# Designing a minibinder against a HigA family antidote protein

This site asks a binder to satisfy two kinds of chemistry at once. An extended strand exposes backbone groups that need hydrogen-bond partners, while neighbouring helices mix hydrophobic side chains with glutamates that are costly to remove from water. The target is the HigA family addiction module antidote protein from a Chloroflexota bacterium.

Target sequence: MATKQQIETDALIPPGEHLREELEARGLTQKELARRMGRPPQVVSEICRGKREITADIALDLERALETPAYIWMNLESQYQLRLARQRRQLSATG

Starting minibinder, 91 residues: QETITITTKSIKKFLKENGLDPKEVKKAAKGVQKLEIIQQHIETDSDKKAEKWFERMKKKFAKRSKKLKEFFNYLFGIVEKELEEKLKEKQ

Backbone model:
């Protein structure tokens, strides 16, 4: 068997914080990203604020605009939602 | 196979023990989350988009403090080894 090491984390971080980090690293404004995506600036601002989910169509627009894989955005969103739901269920069980 | 679990709590402990700014906890946690996802998709990354994202991430962390860079260099090495093994499988 290989000595493969698998990285895991319990991070509970909305995908919008990852998007903000990408914009900062590239020196891009939310308005310019929205232009590249062909979306209203409100869509980008809501994602960055954690008020809008990253759908598959949005993930594809991000891939085209930022050259980051759509599946990375989809996984960030799905992992966040799953970890959030688990946290809520654990709190309800102790309540 | 070995699992390396990097919790938010363990990141906080590492930063404190090495005199690093605790405000860096979230930034480090985001980095680990990205590596977790990149690693999960190495085998299916035929157009090298995950690899390109990984390379940009490495450049971003090259300018961090020595201790934070060492933390991530360890994790980057794990991903790099996997990428090398993918190349050997294609031979």
């Amino acid at each position: 068997m290989a000595t493969k090491q698998q990285i895991e984390t319990d991070a509970l971080i909305p995908p919008g914080e990852h998007l903000r980090e990408e914009l900062e690293a590239r020196g891009l404004t939310q308005k310019e990203l929205a232009r590249r995506m062909g979306r209203p600036p409100q869509v980008v601002s809501e994602i960055c604020r954690g008020k809008r989910e990253i759908t598959a169509d949005i993930a594809l627009d991000l891939e085209r605009a930022l050259e980051t894989p759509a599946y990375i955005w989809m996984n960030l969103e799905s992992q966040y939602q799953l970890r959030l739901a688990r946290q809520r269920r654990q709190l309800s069980a102790t309540g | 196979q070995e699992t390396i679990t990097i919790t938010t709590k363990s990141i906080k402990k590492f930063l404190k023990e090495n005199g690093l700014d605790p405000k860096e906890v979230k930034k480090a946690a985001k980095g680990v989350q990205k590596l977790e996802i990149i690693q999960q998709h190495i085998e299916t990354d035929s157009d090298k988009k995950a690899e390109k994202w990984f390379e940009r991430m490495k450049k971003k962390f090259a300018k961090r403090s020595k201790k934070l860079k060492e933390f991530f260099n360890y994790l980057f090495g794990i991903v790099e080894k996997e990428l090398e093994e993918k190349l050997k499988e294609k031979q």

All structures and outcomes here come from computation, and none has been measured. Each step mutates the incumbent, the best design so far. Target residues are labelled as such; all others are the binder's.

## Step 1: Tyr6, Phe29, Asn36

This step puts tyrosine in place of Ile6, phenylalanine in place of Ala29 and asparagine in place of Glu36. Ile6 pairs with the target strand and Ala29 grazes target Ala11. Glu36, on the second helix, hydrogen-bonds to the target Thr9 backbone and forms a salt bridge with target Arg83.

Predicted affinity is much lower. Both new rings find contacts, but Asn36 bonds to target Ile7 and Gln79 instead. Losing the charge pair may outweigh the added packing.

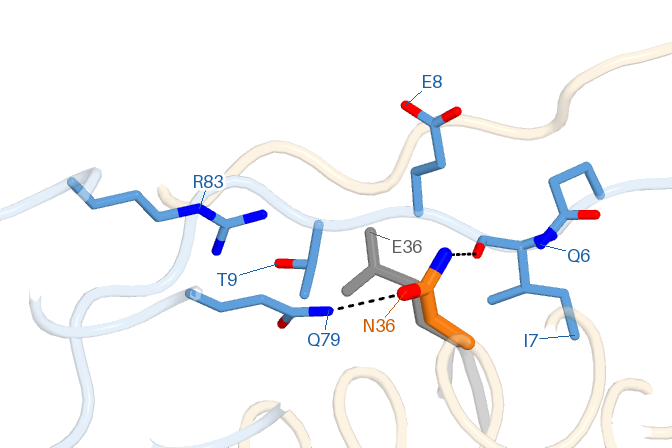
Asparagine (orange) in place of Glu36 (gray), with target residues including Thr9, Gln79 and Arg83 in blue. In every panel, a dashed line is a polar contact in that particular model; the text goes by what most predictions agree on, which may be fewer bonds.

## Step 2: Ser1, Val4, Arg5, Leu29

The mutations are serine in place of Gln1, valine in place of Ile4, arginine in place of Thr5 and leucine in place of Ala29. Ile4 pairs with target Gln6 and Glu8; the others make only glancing contact.

Predicted affinity is higher, and this becomes the incumbent. Val4 keeps the pairing, Arg5 forms a salt bridge with target Glu8, and Ser1 and Leu29 meet target Lys4 and Ala11, respectively. Engaging these underused positions probably helps, though no mutation is isolated.

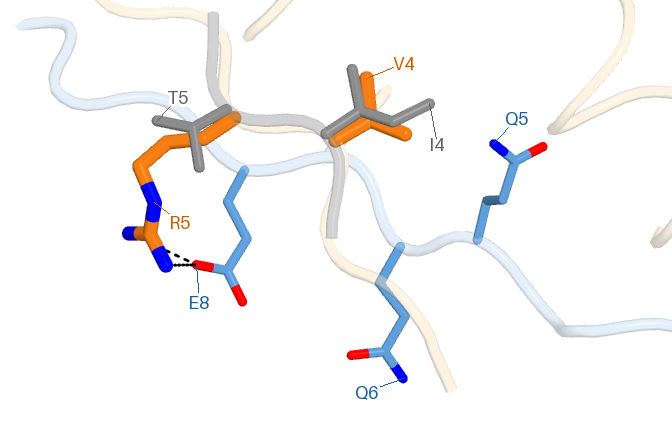
Valine and arginine in place of Ile4 and Thr5, beside target Gln5, Gln6 and Glu8.

## Step 3: Ser3, Thr6, Phe36, Leu37

Serine goes in place of Thr3, threonine in place of Ile6, phenylalanine in place of Glu36 and leucine in place of Ile37. The first three contact target Glu8, while Ile37 lies against the target helix carrying Leu76.

The combination is predicted to be severely damaging. Strand pairing survives, but Leu37 loses target Tyr71 and Gln79. Phe36 rests on target Ile7 and Gln79 without replacing glutamate's polar bonds, a plausible cost.

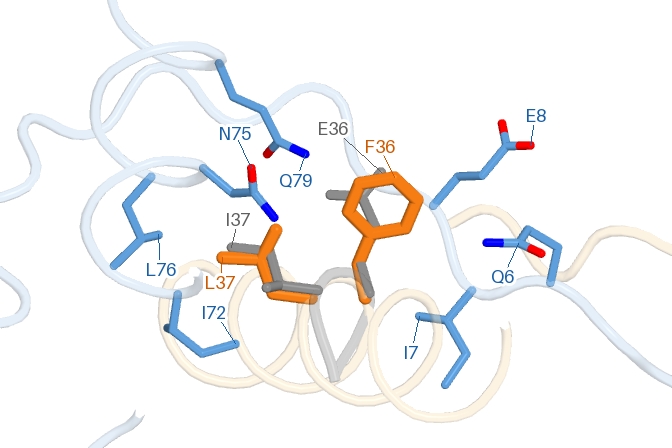
Phenylalanine and leucine in place of Glu36 and Ile37, near target Ile7, Leu76 and Gln79.

## Step 4: Leu40, Tyr41, Met46

Here leucine stands in place of Gln40, tyrosine in place of His41 and methionine in place of Ser46. Gln40 skims target Asn75 and Gln79, His41 touches target Tyr71, and loop residue Ser46 has no stable partner.

The set is predicted to be advantageous and is carried forward. Leu40 packs against target Ile72 and Asn75, and Met46 against target Pro69. Tyr41 contacts target Thr68 and Ile72 and hydrogen-bonds to target His18. Better coverage of this partly hydrophobic patch is the likely benefit.

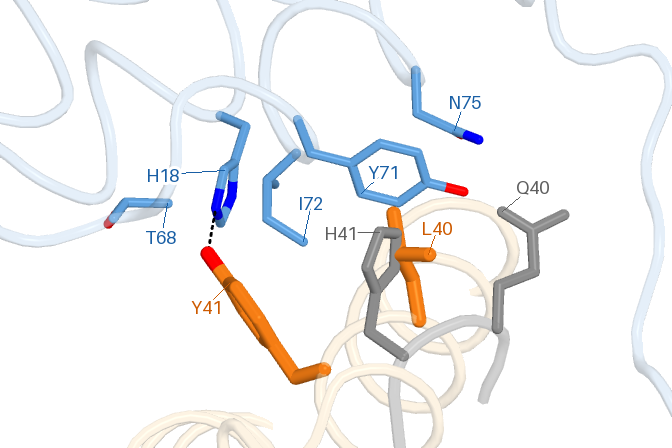
Leucine and tyrosine in place of Gln40 and His41, near target His18, Ile72 and Asn75, with the old binder overlaid on the new pose.

## Step 5: Val33, Val68

Valine appears in place of both Gln33 and Leu68. Gln33 touches target Ile13 and bonds to its backbone; Leu68, on the fourth helix, has no lasting target contact.

With higher predicted affinity, this variant becomes the incumbent. Val33 gives up the hydrogen bond but stays against target Ile13, which may prefer a compact nonpolar neighbour. Val68 remains off the interface, although it could contribute through the fold.

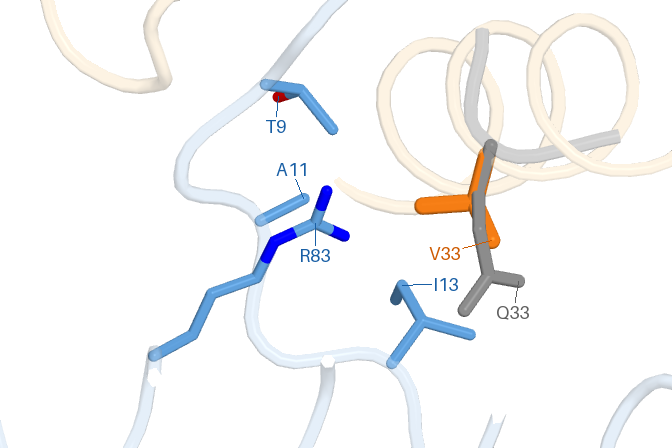
Valine in place of Gln33, near target Ala11 and Ile13.

## Step 6: Ile34, His41, Tyr53

This variant has isoleucine in place of Lys34, histidine in place of Tyr41 and tyrosine in place of Trp53. All three old residues contact target His18. Lys34 also pairs with target Glu21, and Trp53, on the third helix, hydrogen-bonds to target Glu22.

Predicted affinity is far lower. Ile34 packs against target His18 and Leu76, His41 against target Tyr71, and Tyr53 against target Thr68 and Ile72. This packing apparently cannot compensate for the dismantled polar network.

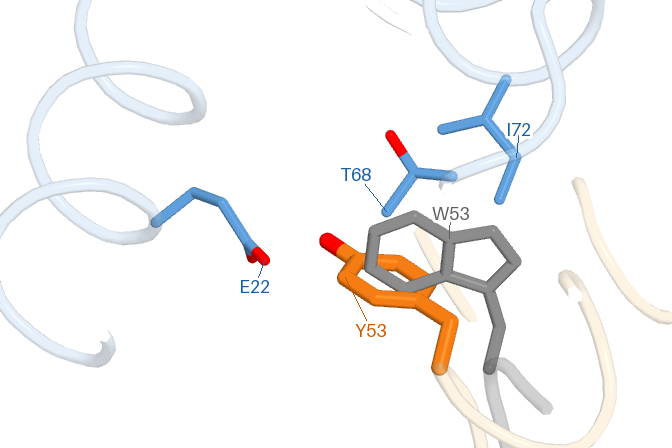
Tyrosine in place of Trp53, near target Glu22, Thr68 and Ile72, with the old binder overlaid on the new pose.

## Step 7: Val6, Ile44

Valine goes in place of strand-pairing Ile6, and isoleucine in place of Thr44, which touches target Tyr71.

The pair is predicted to be strongly damaging. Val6 retains the backbone bonds and Ile44 reaches target Tyr71 and Ile72, while Met46 loses the latter. These modest shifts do not explain so large a drop.

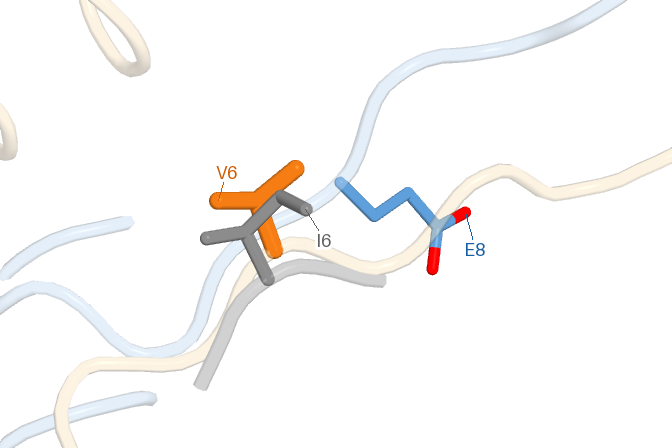
Valine in place of Ile6, opposite target Glu8.

## Step 8: Gln2, Asn34, Ala35

The step puts glutamine in place of Glu2, asparagine in place of Lys34 and alanine in place of Leu35. Glu2 pairs with the target strand, Lys34 bonds to target His18 and Glu21, and Leu35 covers target Ile7.

Predicted affinity is lower. Gln2 keeps the pairing, but Asn34 loses its partners and Ala35 scarcely reaches target Ile7, which Leu75 also releases. The new helix side chains are probably too short.

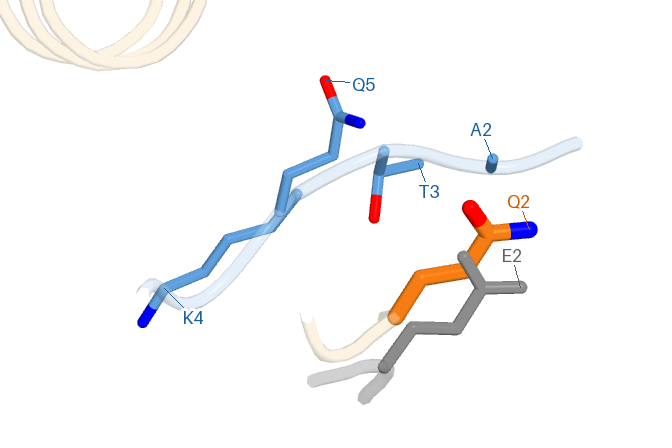
Glutamine in place of Glu2, beside target Thr3, Lys4 and Gln5.

## Step 9: Gln34, Phe41, Val44

Glutamine stands in place of Lys34, phenylalanine in place of Tyr41 and valine in place of Thr44. Lys34 and Tyr41 hydrogen-bond to target His18; Thr44 rests on target Tyr71.

These mutations are predicted to be damaging. Phe41 still packs against target Ile72, Gln34 makes a neutral hydrogen bond to target Glu21, and Val44 nearly loses contact. The missing bonds to target His18 may be responsible.

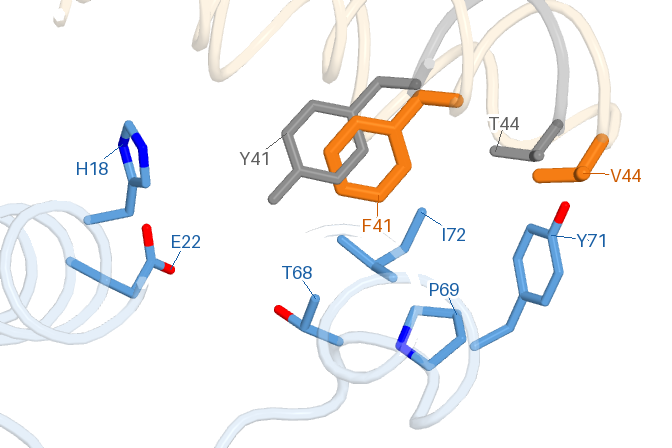
Phenylalanine and valine in place of Tyr41 and Thr44, near target His18, Tyr71 and Ile72.

## Step 10: Trp1, Met29, Ser36, Ser82

The mutations are tryptophan in place of Ser1, methionine in place of Leu29, and serine in place of both Glu36 and Glu82. In order, the old residues contact target Lys4, Ala11, Arg83 and, faintly, Gln5.

The result is lower predicted affinity. Trp1 and Met29 extend their packing, but Ser36 hardly reaches the target. As in steps 1 and 3, losing Glu36 is a reasonable suspect.

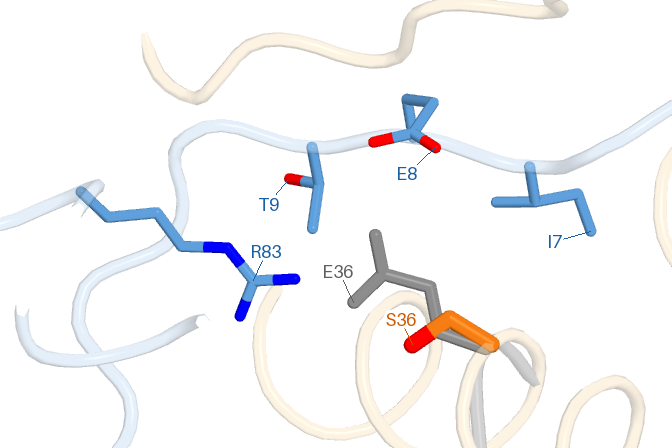
Serine in place of Glu36, near target Ile7, Thr9 and Arg83.

## Step 11: Val6, Lys43

Valine in place of strand-pairing Ile6 now accompanies lysine in place of Glu43, which grazes target Lys4.

Predicted affinity is sharply lower. Val6 preserves the pairing and Lys43 bonds to target Gln6. Ser1 and Lys26 lose some packing, but the contacts offer no clear explanation.

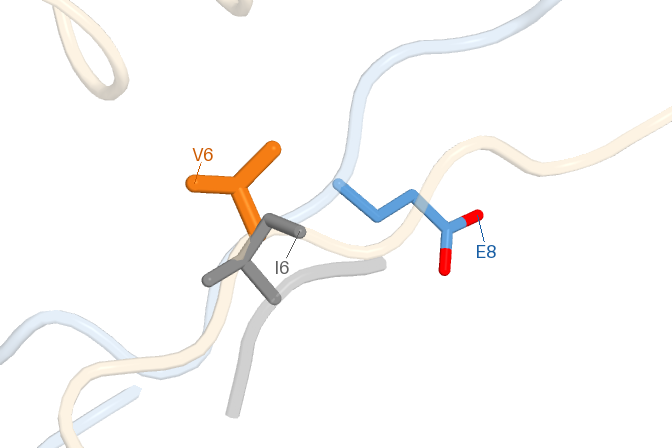
Valine in place of Ile6, beside target Glu8.

## Step 12: Ile4, Lys6, Pro74

This variant carries isoleucine in place of Val4, lysine in place of Ile6 and proline in place of Tyr74. The first two pair with the target strand, and Tyr74 hydrogen-bonds to target Gln5.

The changes are predicted to be tolerated, without displacing the incumbent. Pro74 loses target contact, suggesting that tyrosine's bond is dispensable. Ile4 and Lys6 keep their bonds, presumably because these use only the main chain.

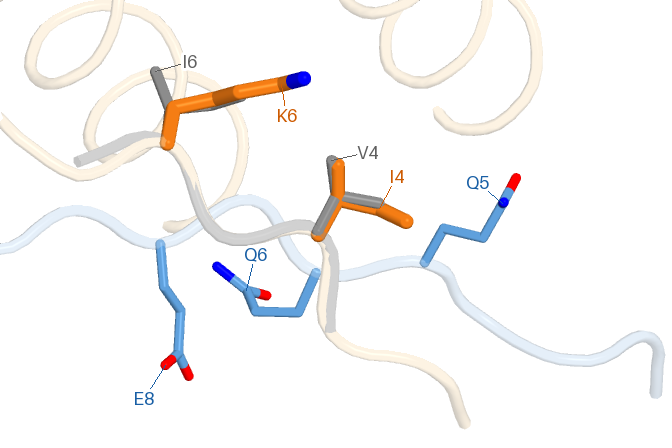
Isoleucine and lysine in place of Val4 and Ile6, opposite target Gln6 and Glu8.

## Step 13: Met5, Ala35, Ser41

Methionine goes in place of Arg5, alanine in place of Leu35 and serine in place of Tyr41. In the incumbent, Arg5 only brushes target Glu8, Leu35 covers target Ile7, and Tyr41 spans target His18 and Ile72.

Much lower predicted affinity follows. Met5 gains packing on the target strand, but Ala35 withdraws and Ser41 switches to target Tyr71 and Asn75. Shrinking both helix residues probably leaves their former partners poorly covered.

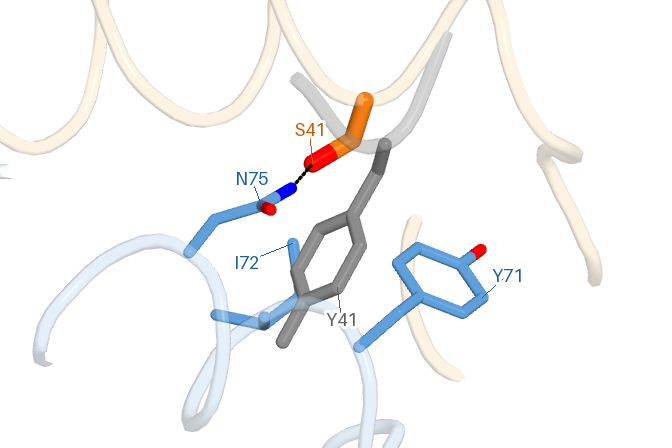
Serine in place of Tyr41, near target Tyr71, Ile72 and Asn75, with the old binder overlaid on the new pose.

## Step 14: Asn2, Val6

The strand receives asparagine in place of Glu2 and valine in place of Ile6. Glu2 makes backbone bonds with target Lys4 and Gln6, and Ile6 with target Glu8 and Thr9.

Predicted affinity is essentially unchanged, so the incumbent stays. Asn2 loses the bond to target Lys4 but meets target Gln5, and Val6 pairs as before. The strand's end seems to allow some loosening.

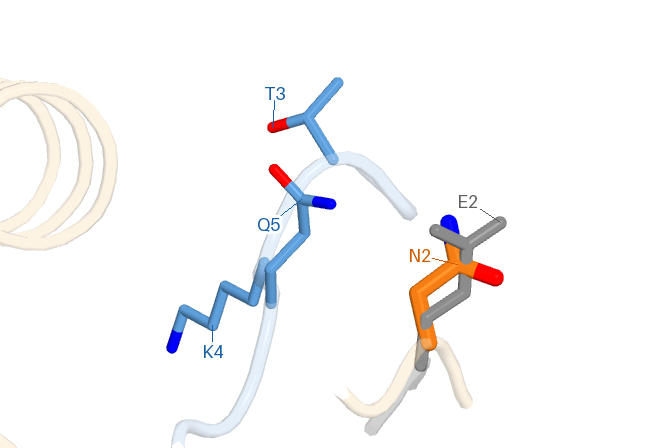
Asparagine in place of Glu2, beside target Thr3, Lys4 and Gln5.

## Step 15: Val6, Ile24, Pro65

Valine in place of strand-pairing Ile6 comes with isoleucine in place of Glu24 and proline in place of Ser65, two residues without steady target partners.

All this is predicted to be tolerated, though not adopted, and the contacts stay the same. Since Val6 is accommodated here and in step 14, Ile44 and Lys43 become the likelier causes of the losses in steps 7 and 11.

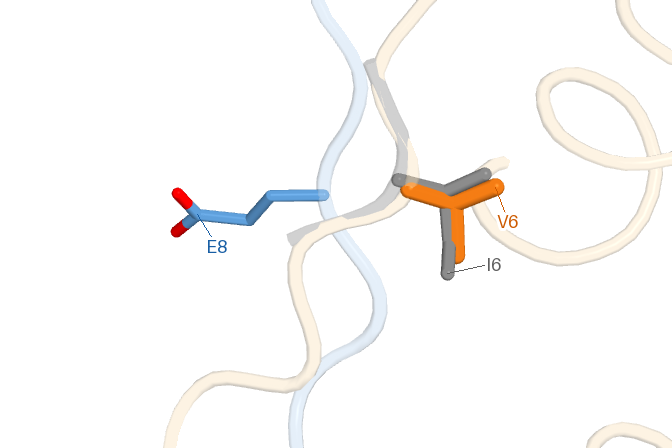
Valine in place of Ile6, facing target Glu8.

## Step 16: Ile44, His53, Trp78

This step puts isoleucine in place of Thr44, histidine in place of Trp53 and tryptophan in place of Ile78. Thr44 touches target Tyr71; Trp53 spreads over target His18, Glu21, Glu22 and Ala25; Ile78 meets target Gln5 and Ile7.

The set is predicted to be very damaging. Ile44 adds target Pro69, but His53 retains only marginal contact and Trp78 loses target Ile7. Removing the broad indole at 53 plausibly hurts, although all three mutations may contribute.

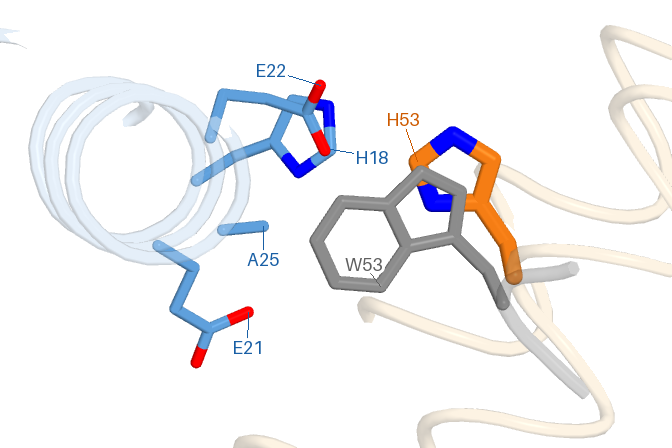
Histidine in place of Trp53, near target His18, Glu21, Glu22 and Ala25.

## Step 17: Tyr1, Lys2, Arg26, Asn56

The mutations are tyrosine in place of Ser1, lysine in place of Glu2, arginine in place of Lys26 and asparagine in place of Arg56. The old residues touch target Lys4, Thr3, Ile13 and Ala25, respectively.

Predicted affinity holds about level, and the incumbent remains. Tyr1 and Lys2 keep the existing contacts, Arg26 adds a salt bridge with target Glu17, and Asn56 disengages. These peripheral effects may be small or may cancel.

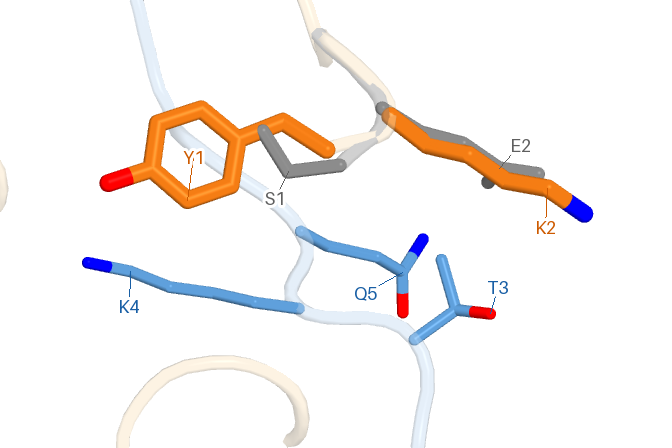
Tyrosine and lysine in place of Ser1 and Glu2, beside target Thr3, Lys4 and Gln5.

## Step 18: Arg40, Arg49, Lys56, Thr78

Arginine goes in place of both Leu40 and Lys49, lysine in place of Arg56 and threonine in place of Ile78. Leu40 and Ile78 cover target Ile72 and Ile7, respectively. Lys49 bonds to target Glu22 and Thr68, and Arg56 touches target Ala25.

Predicted affinity is far lower. The complex is too uncertain for its contacts to be read. Placing a charge against target Ile72 could be costly, but that is conjecture.

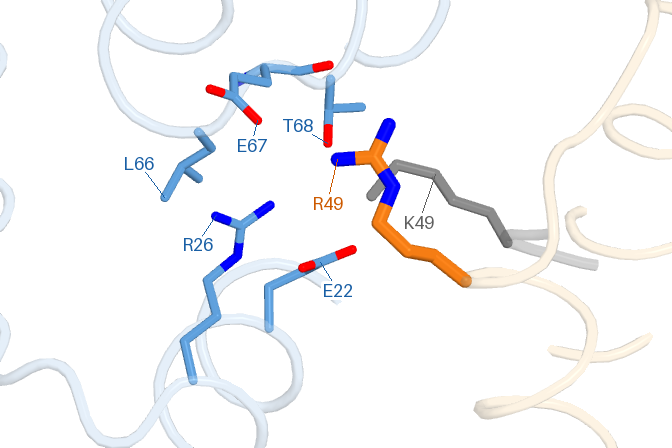
Arginine in place of Lys49, near target Glu22, Arg26 and Thr68, with the variant overlaid on the incumbent's pose.

## Step 19: Thr37, Thr49

Threonine stands in place of both Ile37, which packs against target His18 and Leu76, and Lys49, which forms a salt bridge with target Glu22.

The pair is predicted to be highly damaging. Thr37 just skims target Leu76, Thr49 moves to target Pro69 and Ile72, and Lys34 loses its bond to target His18. Lost hydrophobic contact and lost charge pairing could both matter.

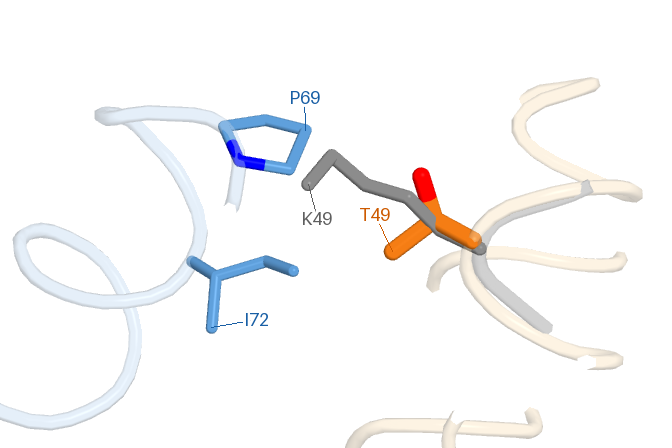
Threonine in place of Lys49, near target Pro69 and Ile72, with the old binder overlaid on the new pose.

## The resulting design

The best design is the step 5 variant, combining the mutations of steps 2, 4 and 5. Its predicted affinity is much higher than the starting design's, and its interface is modelled with confidence.

Final sequence: SETVRITTKSIKKFLKENGLDPKEVKKALKGVVKLEIIQLYIETDMDKKAEKWFERMKKKFAKRSKKVKEFFNYLFGIVEKELEEKLKEKQ

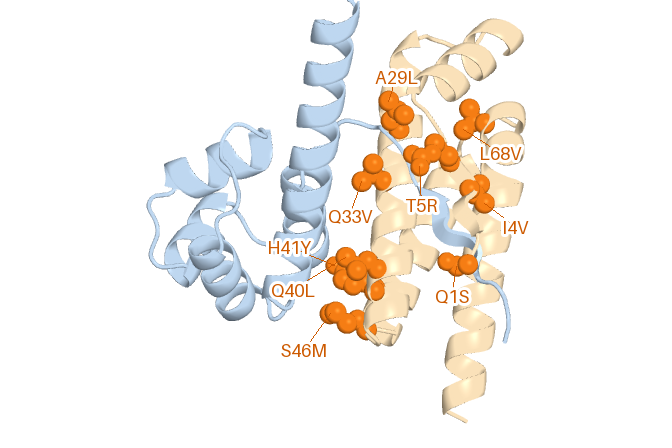
The final complex, with the target pale blue, the binder pale orange and side chains that differ from the start as orange spheres.

## What this target wants

The predictions favor a binder strand that pairs with the target backbone through positions 2, 4 and 6, where several side chains are accepted. Alongside it, they favor Glu36 reaching target Thr9 and Arg83, and aliphatic residues at 29, 33 and 35 against target Ala11, Ile13 and Ile7, respectively.

On the target helices, the preferred arrangement combines nonpolar packing from Ile37, Leu40 and Met46 with aromatics that also hydrogen-bond: Tyr41 to target His18 and Trp53 to target Glu22. Lys34 and Lys49 supply positive charge for target Glu21 and Glu22.

The predictions discourage shortening these contact residues or removing their polar groups, and also weigh against aliphatic replacements for Thr44 and positive charge at 40 or 43. Because every step combines mutations, each single-position preference is an inference, best supported where the pattern recurs, as at 34, 36 and 41.